# Varying an antibody Fv against elongation factor Tu

The target is elongation factor Tu from Alphaproteobacteria, the protein that delivers aminoacyl-tRNA to the ribosome. The sequence used here may represent a single domain.

Target sequence: MDDATVRVHARIHLLTTEDGGRSTPLAGGSSYRPNHNFFDADNREMAIGFVELPDHPIPPGETFDAEIIFLNLSDLGLEASPGLVWRIQEGPKLVGSGEMLAILS

Starting antibody Fv, VH and VL: VH: QVQLQQSGPRLVRPSQTLSLTCAISGDSVSNKHVAWSWIRQSPSRGLEWLGRTHFQARWLNDYAVSVKSRITVNPDTSRNQFTLQLNSVTPEDTALYYCARTLESESAFDIWGQGTLVTVSS VL: QSALTQPASVSGSPGQSITISCTGTSSQLGFGNSVSWYQQHPDKAPKVLLYEVSKRPSGVSSRFSGSKSGNTASLTISGLQAEDQADYHCSSRATVDSFVFGGGTKLTVL

The site combines strand residues, including Val85, Trp86 and Arg87, with loops bearing the hydrophobic Phe38, Phe39 and Leu78 and the acidic Glu45 and Glu79. Antibody residues always carry VH or VL, and unprefixed residues belong to the target. Numbering is sequential along each chain.

All structures and all judgments about binding are computed, not measured. Each trial mutates the best design so far, called the parent sequence, and is compared with it.

## VH Arg58Val / VL Arg93Glu

Is binding lost with VH Arg58Val/VL Arg93Glu? Yes, predicted binding declines sharply, and the parent sequence stays.

In the parent, VH Arg58 of CDR-H2 rests against Phe39 and forms a salt bridge with Glu45, while VL Arg93 of CDR-L3 only grazes Val85. The variant has no reliable modelled pose. Valine cannot form that salt bridge, but the charge reversal in VL could also be responsible.

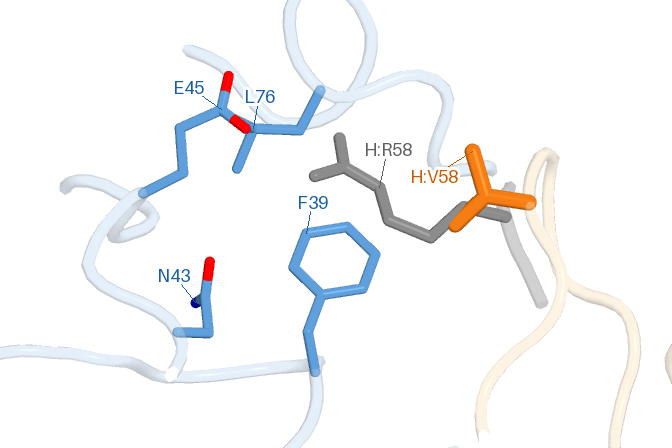
VH Arg58Val laid onto the parent's pose, with the old side chain gray, the new one orange, and target Phe39, Asn43, Glu45 and Leu76 blue. Dashes in these pictures mark polar contacts in a single prediction; the text goes by what most predictions agree on, which may be fewer bonds.

## VH Glu104Tyr/Ser107His

Does the VH Glu104Tyr/Ser107His variant represent an improvement in binding? Yes, a predicted improvement, and it becomes the parent sequence.

Both positions lie in CDR-H3, where the glutamate only brushes Gly83 and Val85 and the serine makes no lasting contact. Now VH Tyr104 lies against Gly83 and Leu84, while VH His107 packs against and hydrogen-bonds to Glu99 and the Gly83 backbone. The rings seem to fill underused space, although neither can be credited alone. The gain comes despite lost contacts between VH Gln56 and Leu78, VH Ser105 and Gly83, and the VL Ser27 backbone and Asp19.

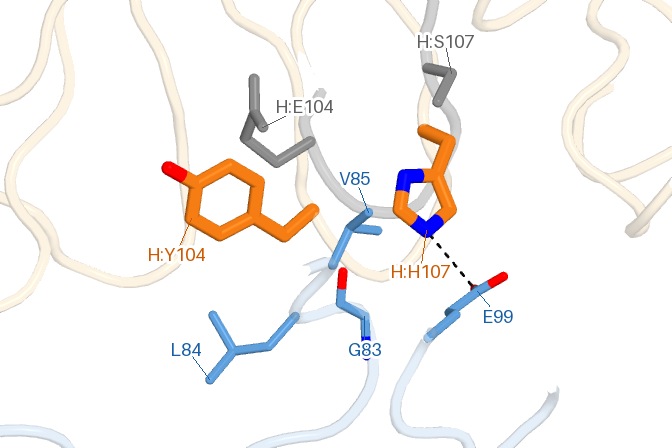
VH Glu104Tyr/Ser107His with target Gly83, Leu84, Val85 and Glu99.

## VH Lys32Tyr / VL Arg93Ile

What happens to binding if we go with VH Lys32Tyr/VL Arg93Ile? It is predicted to get much weaker, so both mutations are dropped.

VH Lys32 in CDR-H1 forms a salt bridge with Glu79, and in this parent VL Arg93 leans on Val85. The mutations remove both positive charges, which may be costly against an acidic target. The variant cannot be placed with confidence, however, so the cause remains open.

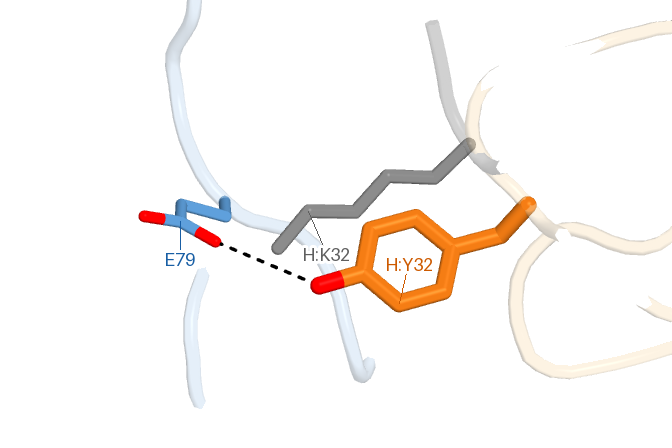
VH Lys32Tyr beside target Glu79.

## VL Ser27Ile/Phe31Tyr

Is binding lost with VL Ser27Ile/Phe31Tyr? No, it is predicted to be preserved, though without a gain the parent sequence stays.

In CDR-L1, isoleucine packs against Asp19, which the serine hardly reaches, and the ring at VL position 31 trades Thr63 for His13. An unfavorable approach of VL Glu52 to the like-charged Glu99 also disappears. These changes look helpful, and the contacts do not explain why they bring no net benefit.

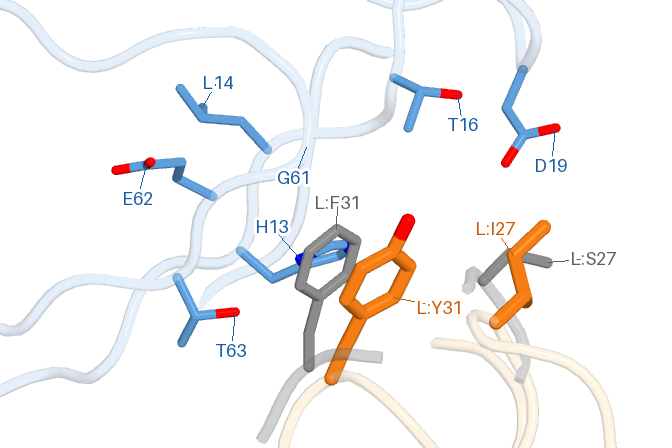
VL Ser27Ile/Phe31Tyr with target His13, Asp19 and Thr63.

## VH Lys32Met/Arg58Phe

Is the VH Lys32Met/Arg58Phe variant an improvement? No, it is a large computed regression and is set aside.

The parent's VH Lys32 and VH Arg58 pair with Glu79 and Glu45, respectively. Methionine and phenylalanine offer packing surface but no charge, and no dependable pose emerges. Losing the salt bridges is a plausible cause, though this trial cannot weigh one against the other.

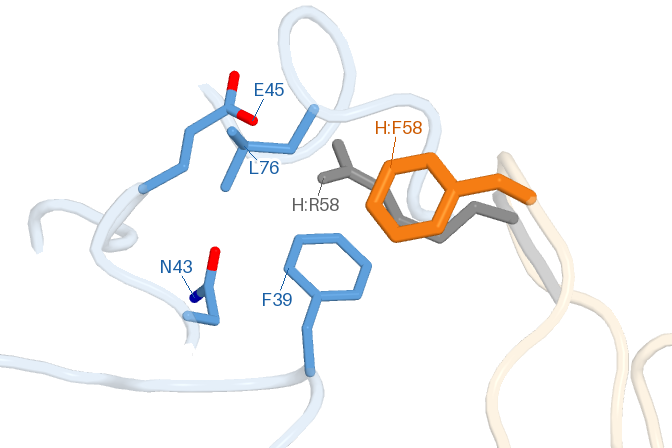
VH Arg58Phe laid onto the parent's pose, near target Phe39 and Glu45.

## VH Lys32Ile

What happens if we go with VH Lys32Ile alone? Very little; predicted binding is roughly unchanged, and we keep the parent sequence.

Isoleucine still packs against Glu79 but cannot form the salt bridge, and elsewhere VL Phe31 leaves Thr63. This bridge therefore appears dispensable, perhaps because water competes well for the charges. That shifts suspicion in the earlier pairs toward VH Arg58Phe and VL Arg93Ile, although methionine and tyrosine need not behave like isoleucine.

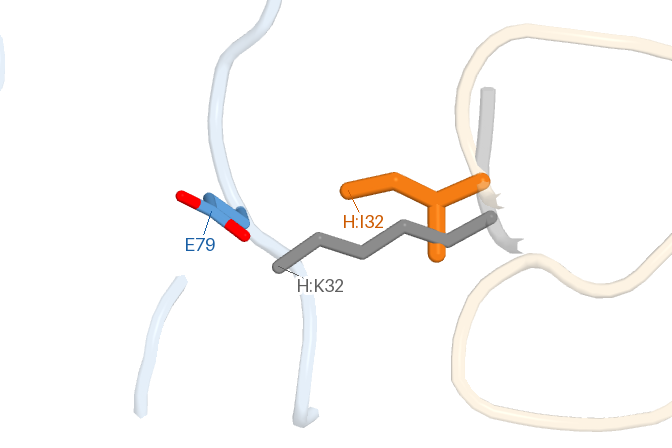
VH Lys32Ile beside target Glu79.

## VL Val96Ile

Is binding lost with VL Val96Ile? No, modelled binding holds about level, and the parent sequence is retained.

In this parent, the CDR-L3 valine sits against Trp86 and Arg87. Isoleucine, one carbon larger, also reaches Val85 and Ser97, while VL Phe31 shifts from Thr63 to Ser97. The strand surface apparently accepts either branched side chain, and touching more residues need not make a better design.

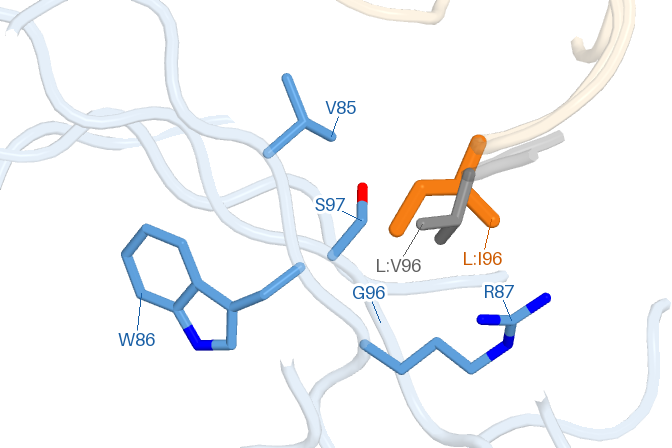
VL Val96Ile with target Val85, Trp86, Arg87 and Ser97.

## VH Ala57Asn

Does VH Ala57Asn improve binding to the target? No, the prediction is a severe regression, so alanine stays.

VH Ala57 in CDR-H2 tucks its methyl group against Phe39 and Gly77. With asparagine there is no trustworthy pose, and here a single mutation is responsible. The likely reason is that a larger, polar amide fits poorly in a tight, largely nonpolar spot.

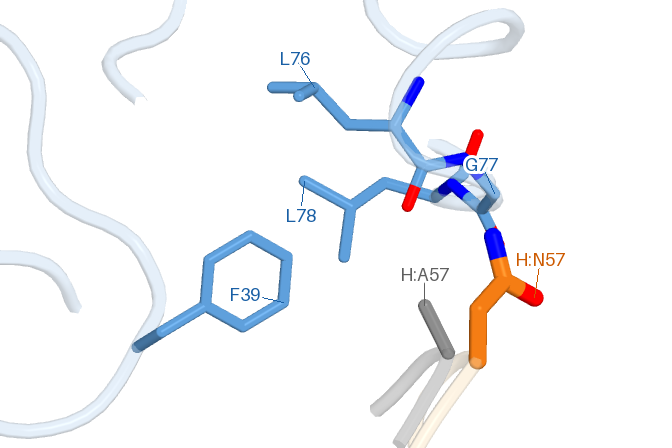
VH Ala57Asn laid onto the parent's pose, with target Phe39, Leu76, Gly77 and Leu78.

## VH Ser105Glu / VL Asn33Phe

What becomes of binding with VH Ser105Glu/VL Asn33Phe? It is computed to be far weaker, and neither mutation is kept.

VH Ser105 in CDR-H3 only skims Pro82 and Gly83, and VL Asn33 in CDR-L1 has no persistent target contact. Such sparse contacts do not explain why the variant lacks a convincing pose. The larger side chains might crowd the interface or reshape their own loops.

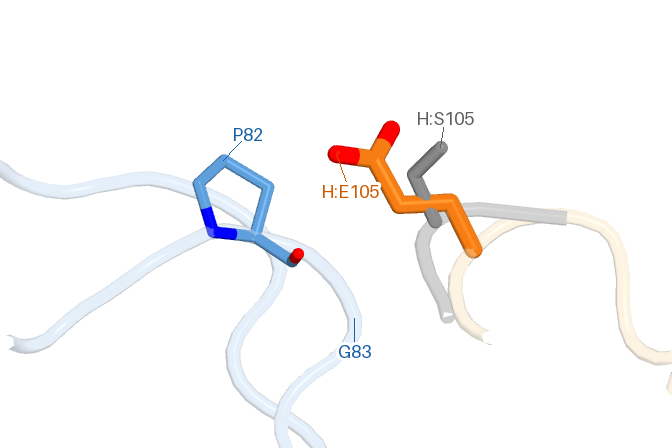
VH Ser105Glu beside target Pro82 and Gly83.

## VH Gln56Arg

Is binding lost with VH Gln56Arg? No, predicted binding is strengthened, and this variant becomes the parent sequence.

The CDR-H2 glutamine makes only glancing contact with Phe38, Phe39, Leu78 and Leu84. Arginine packs against Phe38, Leu78 and Leu84 and hydrogen-bonds to the backbones of Phe38 and Val85. Its long aliphatic stem suits hydrophobic neighbors, and its tip suits backbone carbonyls. Either feature could account for the gain.

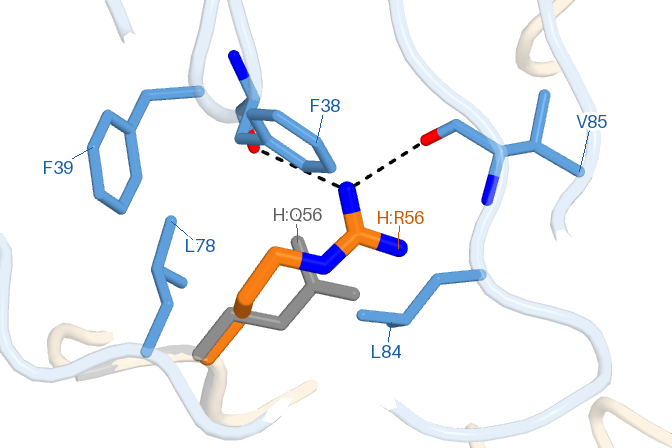
VH Gln56Arg with target Phe38, Phe39, Leu78, Leu84 and Val85.

## VH Leu60Trp/His107Gln

Does the VH Leu60Trp/His107Gln variant represent an improvement? No, it is a steep predicted regression, and the parent sequence stands.

VH Leu60 in CDR-H2 rests on Phe39, while VH His107 lies against Gly83 and hydrogen-bonds to Glu99. Tryptophan may be too bulky, and glutamine may not reproduce the fit of the histidine ring. With the mutations paired and the variant's placement uncertain, we cannot separate these explanations.

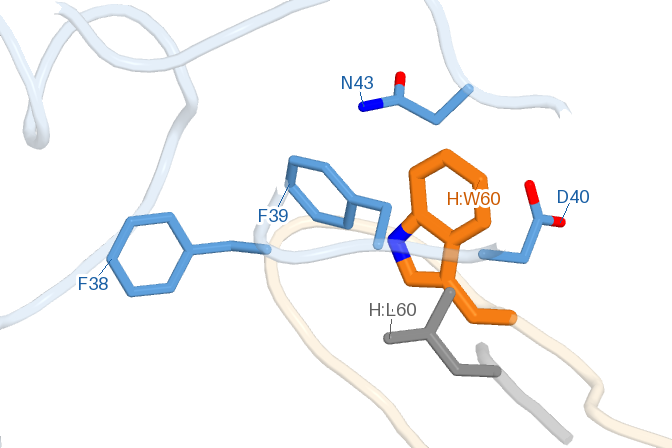
VH Leu60Trp with target Phe38, Phe39, Asp40 and Asn43.

## VH Arg58Glu / VL Phe31Met

What happens to binding with VH Arg58Glu/VL Phe31Met? It is expected to weaken greatly, so the pair is discarded.

Glutamate would put a negative charge near Glu45, the arginine's salt-bridge partner. Methionine removes the CDR-L1 ring that, in this parent, lies against His13 and Ser97. Repulsion and poorer packing are both reasonable guesses, but there is no reliable pose in which to check them.

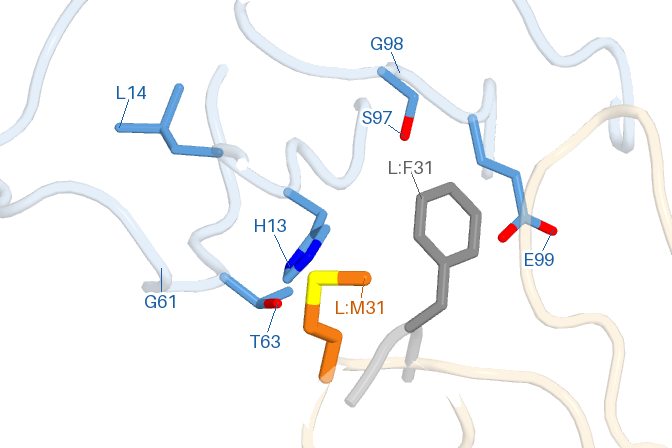
VL Phe31Met laid onto the parent's pose, near target His13, Thr63 and Ser97.

## VH Asn31Ala/Arg56Leu

Is binding lost with VH Asn31Ala/Arg56Leu? No, there is a predicted gain, and both mutations enter the parent sequence.

VH Leu56 gives up the arginine's backbone hydrogen bonds and its packing with Phe38, but stays against Leu78 and Leu84. VH position 31, in CDR-H1, has no stable target contact before or after, although nearby VH His33 now meets Ser81. Nonpolar fit may matter more than hydrogen bonding at VH position 56, but alanine could also help by adjusting its loop.

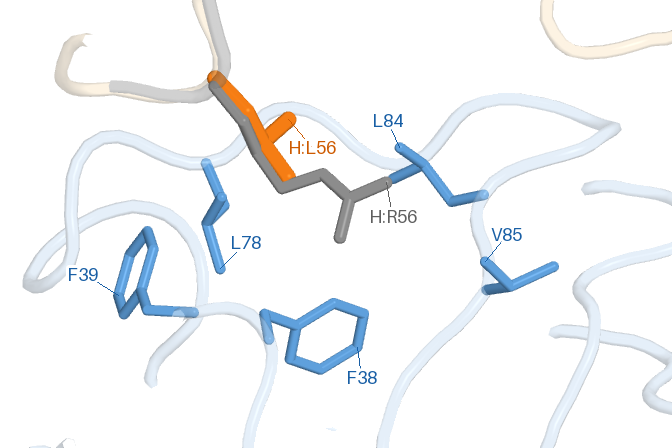
VH Arg56Leu with target Phe38, Leu78, Leu84 and Val85.

## VH Tyr104Pro / VL Asp97Glu

Is VH Tyr104Pro/VL Asp97Glu an improvement? No, it is a computed regression and is not carried forward.

Proline scarcely reaches Gly83, whereas tyrosine covers both Gly83 and Leu84. Packing is also lost between VH His33 and Ser81 and between VH His107 and Gly83. In CDR-L3, VL Glu97 keeps the aspartate's salt bridge to Arg87 and adds packing there, so proline is the likelier cause.

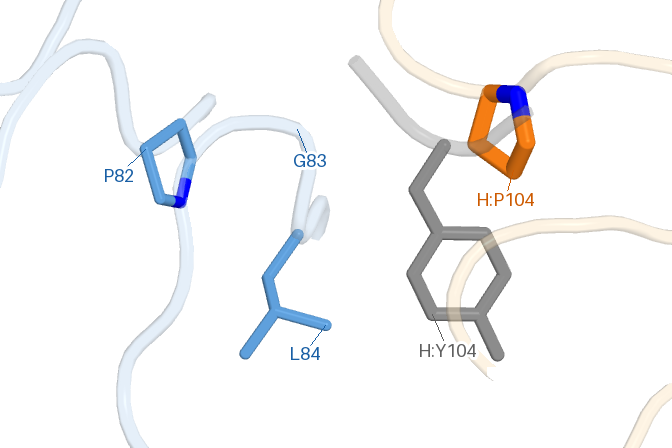
VH Tyr104Pro with target Pro82, Gly83 and Leu84.

## VH Tyr104Asp/His107Arg

What happens if we go with VH Tyr104Asp/His107Arg? Predicted binding gets much weaker, and the parent sequence is unchanged.

Both new side chains merely graze Gly83. The tyrosine's packing with Leu84 and the histidine's hydrogen bond to Glu99 are gone, and arginine forms no salt bridge in exchange. VH His33 also loses its packing with Ser81, as does VL Phe31 with Val85 and Ser97. This suggests that the CDR-H3 rings together help seat the wider interface.

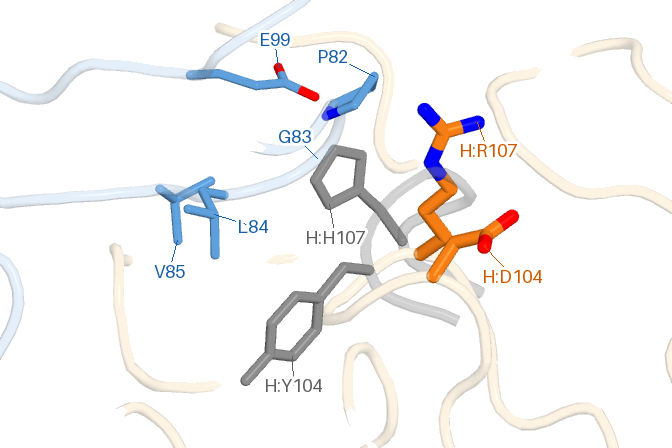
VH Tyr104Asp/His107Arg with target Gly83, Leu84 and Glu99.

## VH His33Gly/Arg58Tyr

Is binding lost with VH His33Gly/Arg58Tyr? Yes, modelled binding declines, and we keep the parent sequence.

Glycine removes the CDR-H1 histidine's packing and hydrogen bond with Ser81. Tyrosine still lies against Phe39 but cannot form the salt bridge to Glu45, and the bridge from VH Lys32 to Glu79 also disappears. Keeping the Phe39 contact seems insufficient to offset these losses, though each mutation's share is unknown.

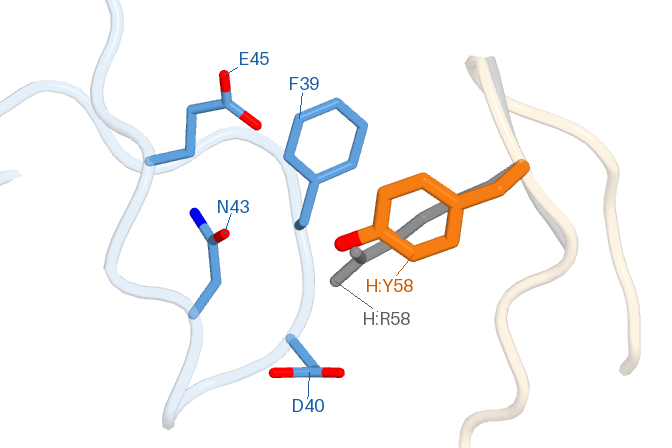
VH Arg58Tyr with target Phe39, Asp40, Asn43 and Glu45.

## The resulting design and the target's preferences

The best design overall carries VH Asn31Ala/Gln56Leu/Glu104Tyr/Ser107His, with VL unchanged. Its interface is modelled with confidence, and it is predicted to bind far better than the starting Fv.

Final sequence: VH: QVQLQQSGPRLVRPSQTLSLTCAISGDSVSAKHVAWSWIRQSPSRGLEWLGRTHFLARWLNDYAVSVKSRITVNPDTSRNQFTLQLNSVTPEDTALYYCARTLYSEHAFDIWGQGTLVTVSS VL: QSALTQPASVSGSPGQSITISCTGTSSQLGFGNSVSWYQQHPDKAPKVLLYEVSKRPSGVSSRFSGSKSGNTASLTISGLQAEDQADYHCSSRATVDSFVFGGGTKLTVL

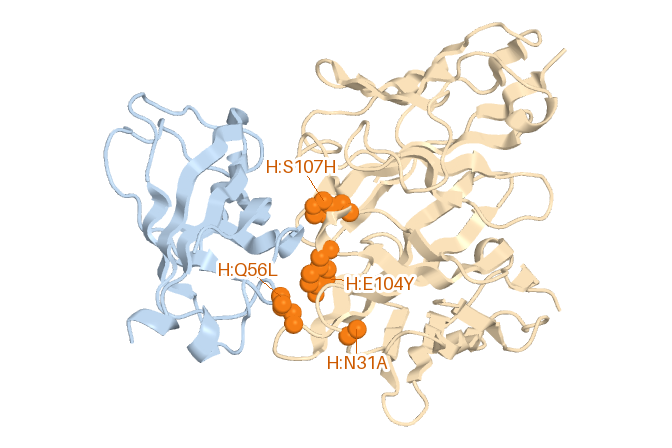
The whole final complex, with the target pale blue, the Fv pale orange, and side chains that differ from the start as orange spheres.

So what does this target want from a binder? Around Phe39, the predictions favor a small side chain like VH Ala57, flanked by the hydrophobic VH Leu60 and by VH Arg58, which also pairs with Glu45. At VH position 56 they favor a side chain that packs against Leu78 and Leu84: arginine ranks above glutamine, and leucine, tested together with VH Ala31, ranks higher still. Along Gly83, Leu84 and Glu99, they favor the rings of VH Tyr104 and VH His107, with VH His33 hydrogen-bonding to nearby Ser81.

On the strands, the favored design sets the aromatic VL Phe31 and the long VL Arg93 against Val85, a branched hydrophobic residue at VL position 96 against Trp86, and an acid at VL position 97 opposite Arg87. VH Lys32Ile, VL Val96Ile and VL Ser27Ile/Phe31Tyr are tolerated without predicted benefit.

The clearest thing to avoid is asparagine at VH position 57. On the less direct evidence of paired mutations, the predictions also disfavor replacing VH Arg58 or VL Arg93, removing the CDR-H3 rings at VH positions 104 and 107, and adding bulk at VH positions 60 and 105 or VL position 33.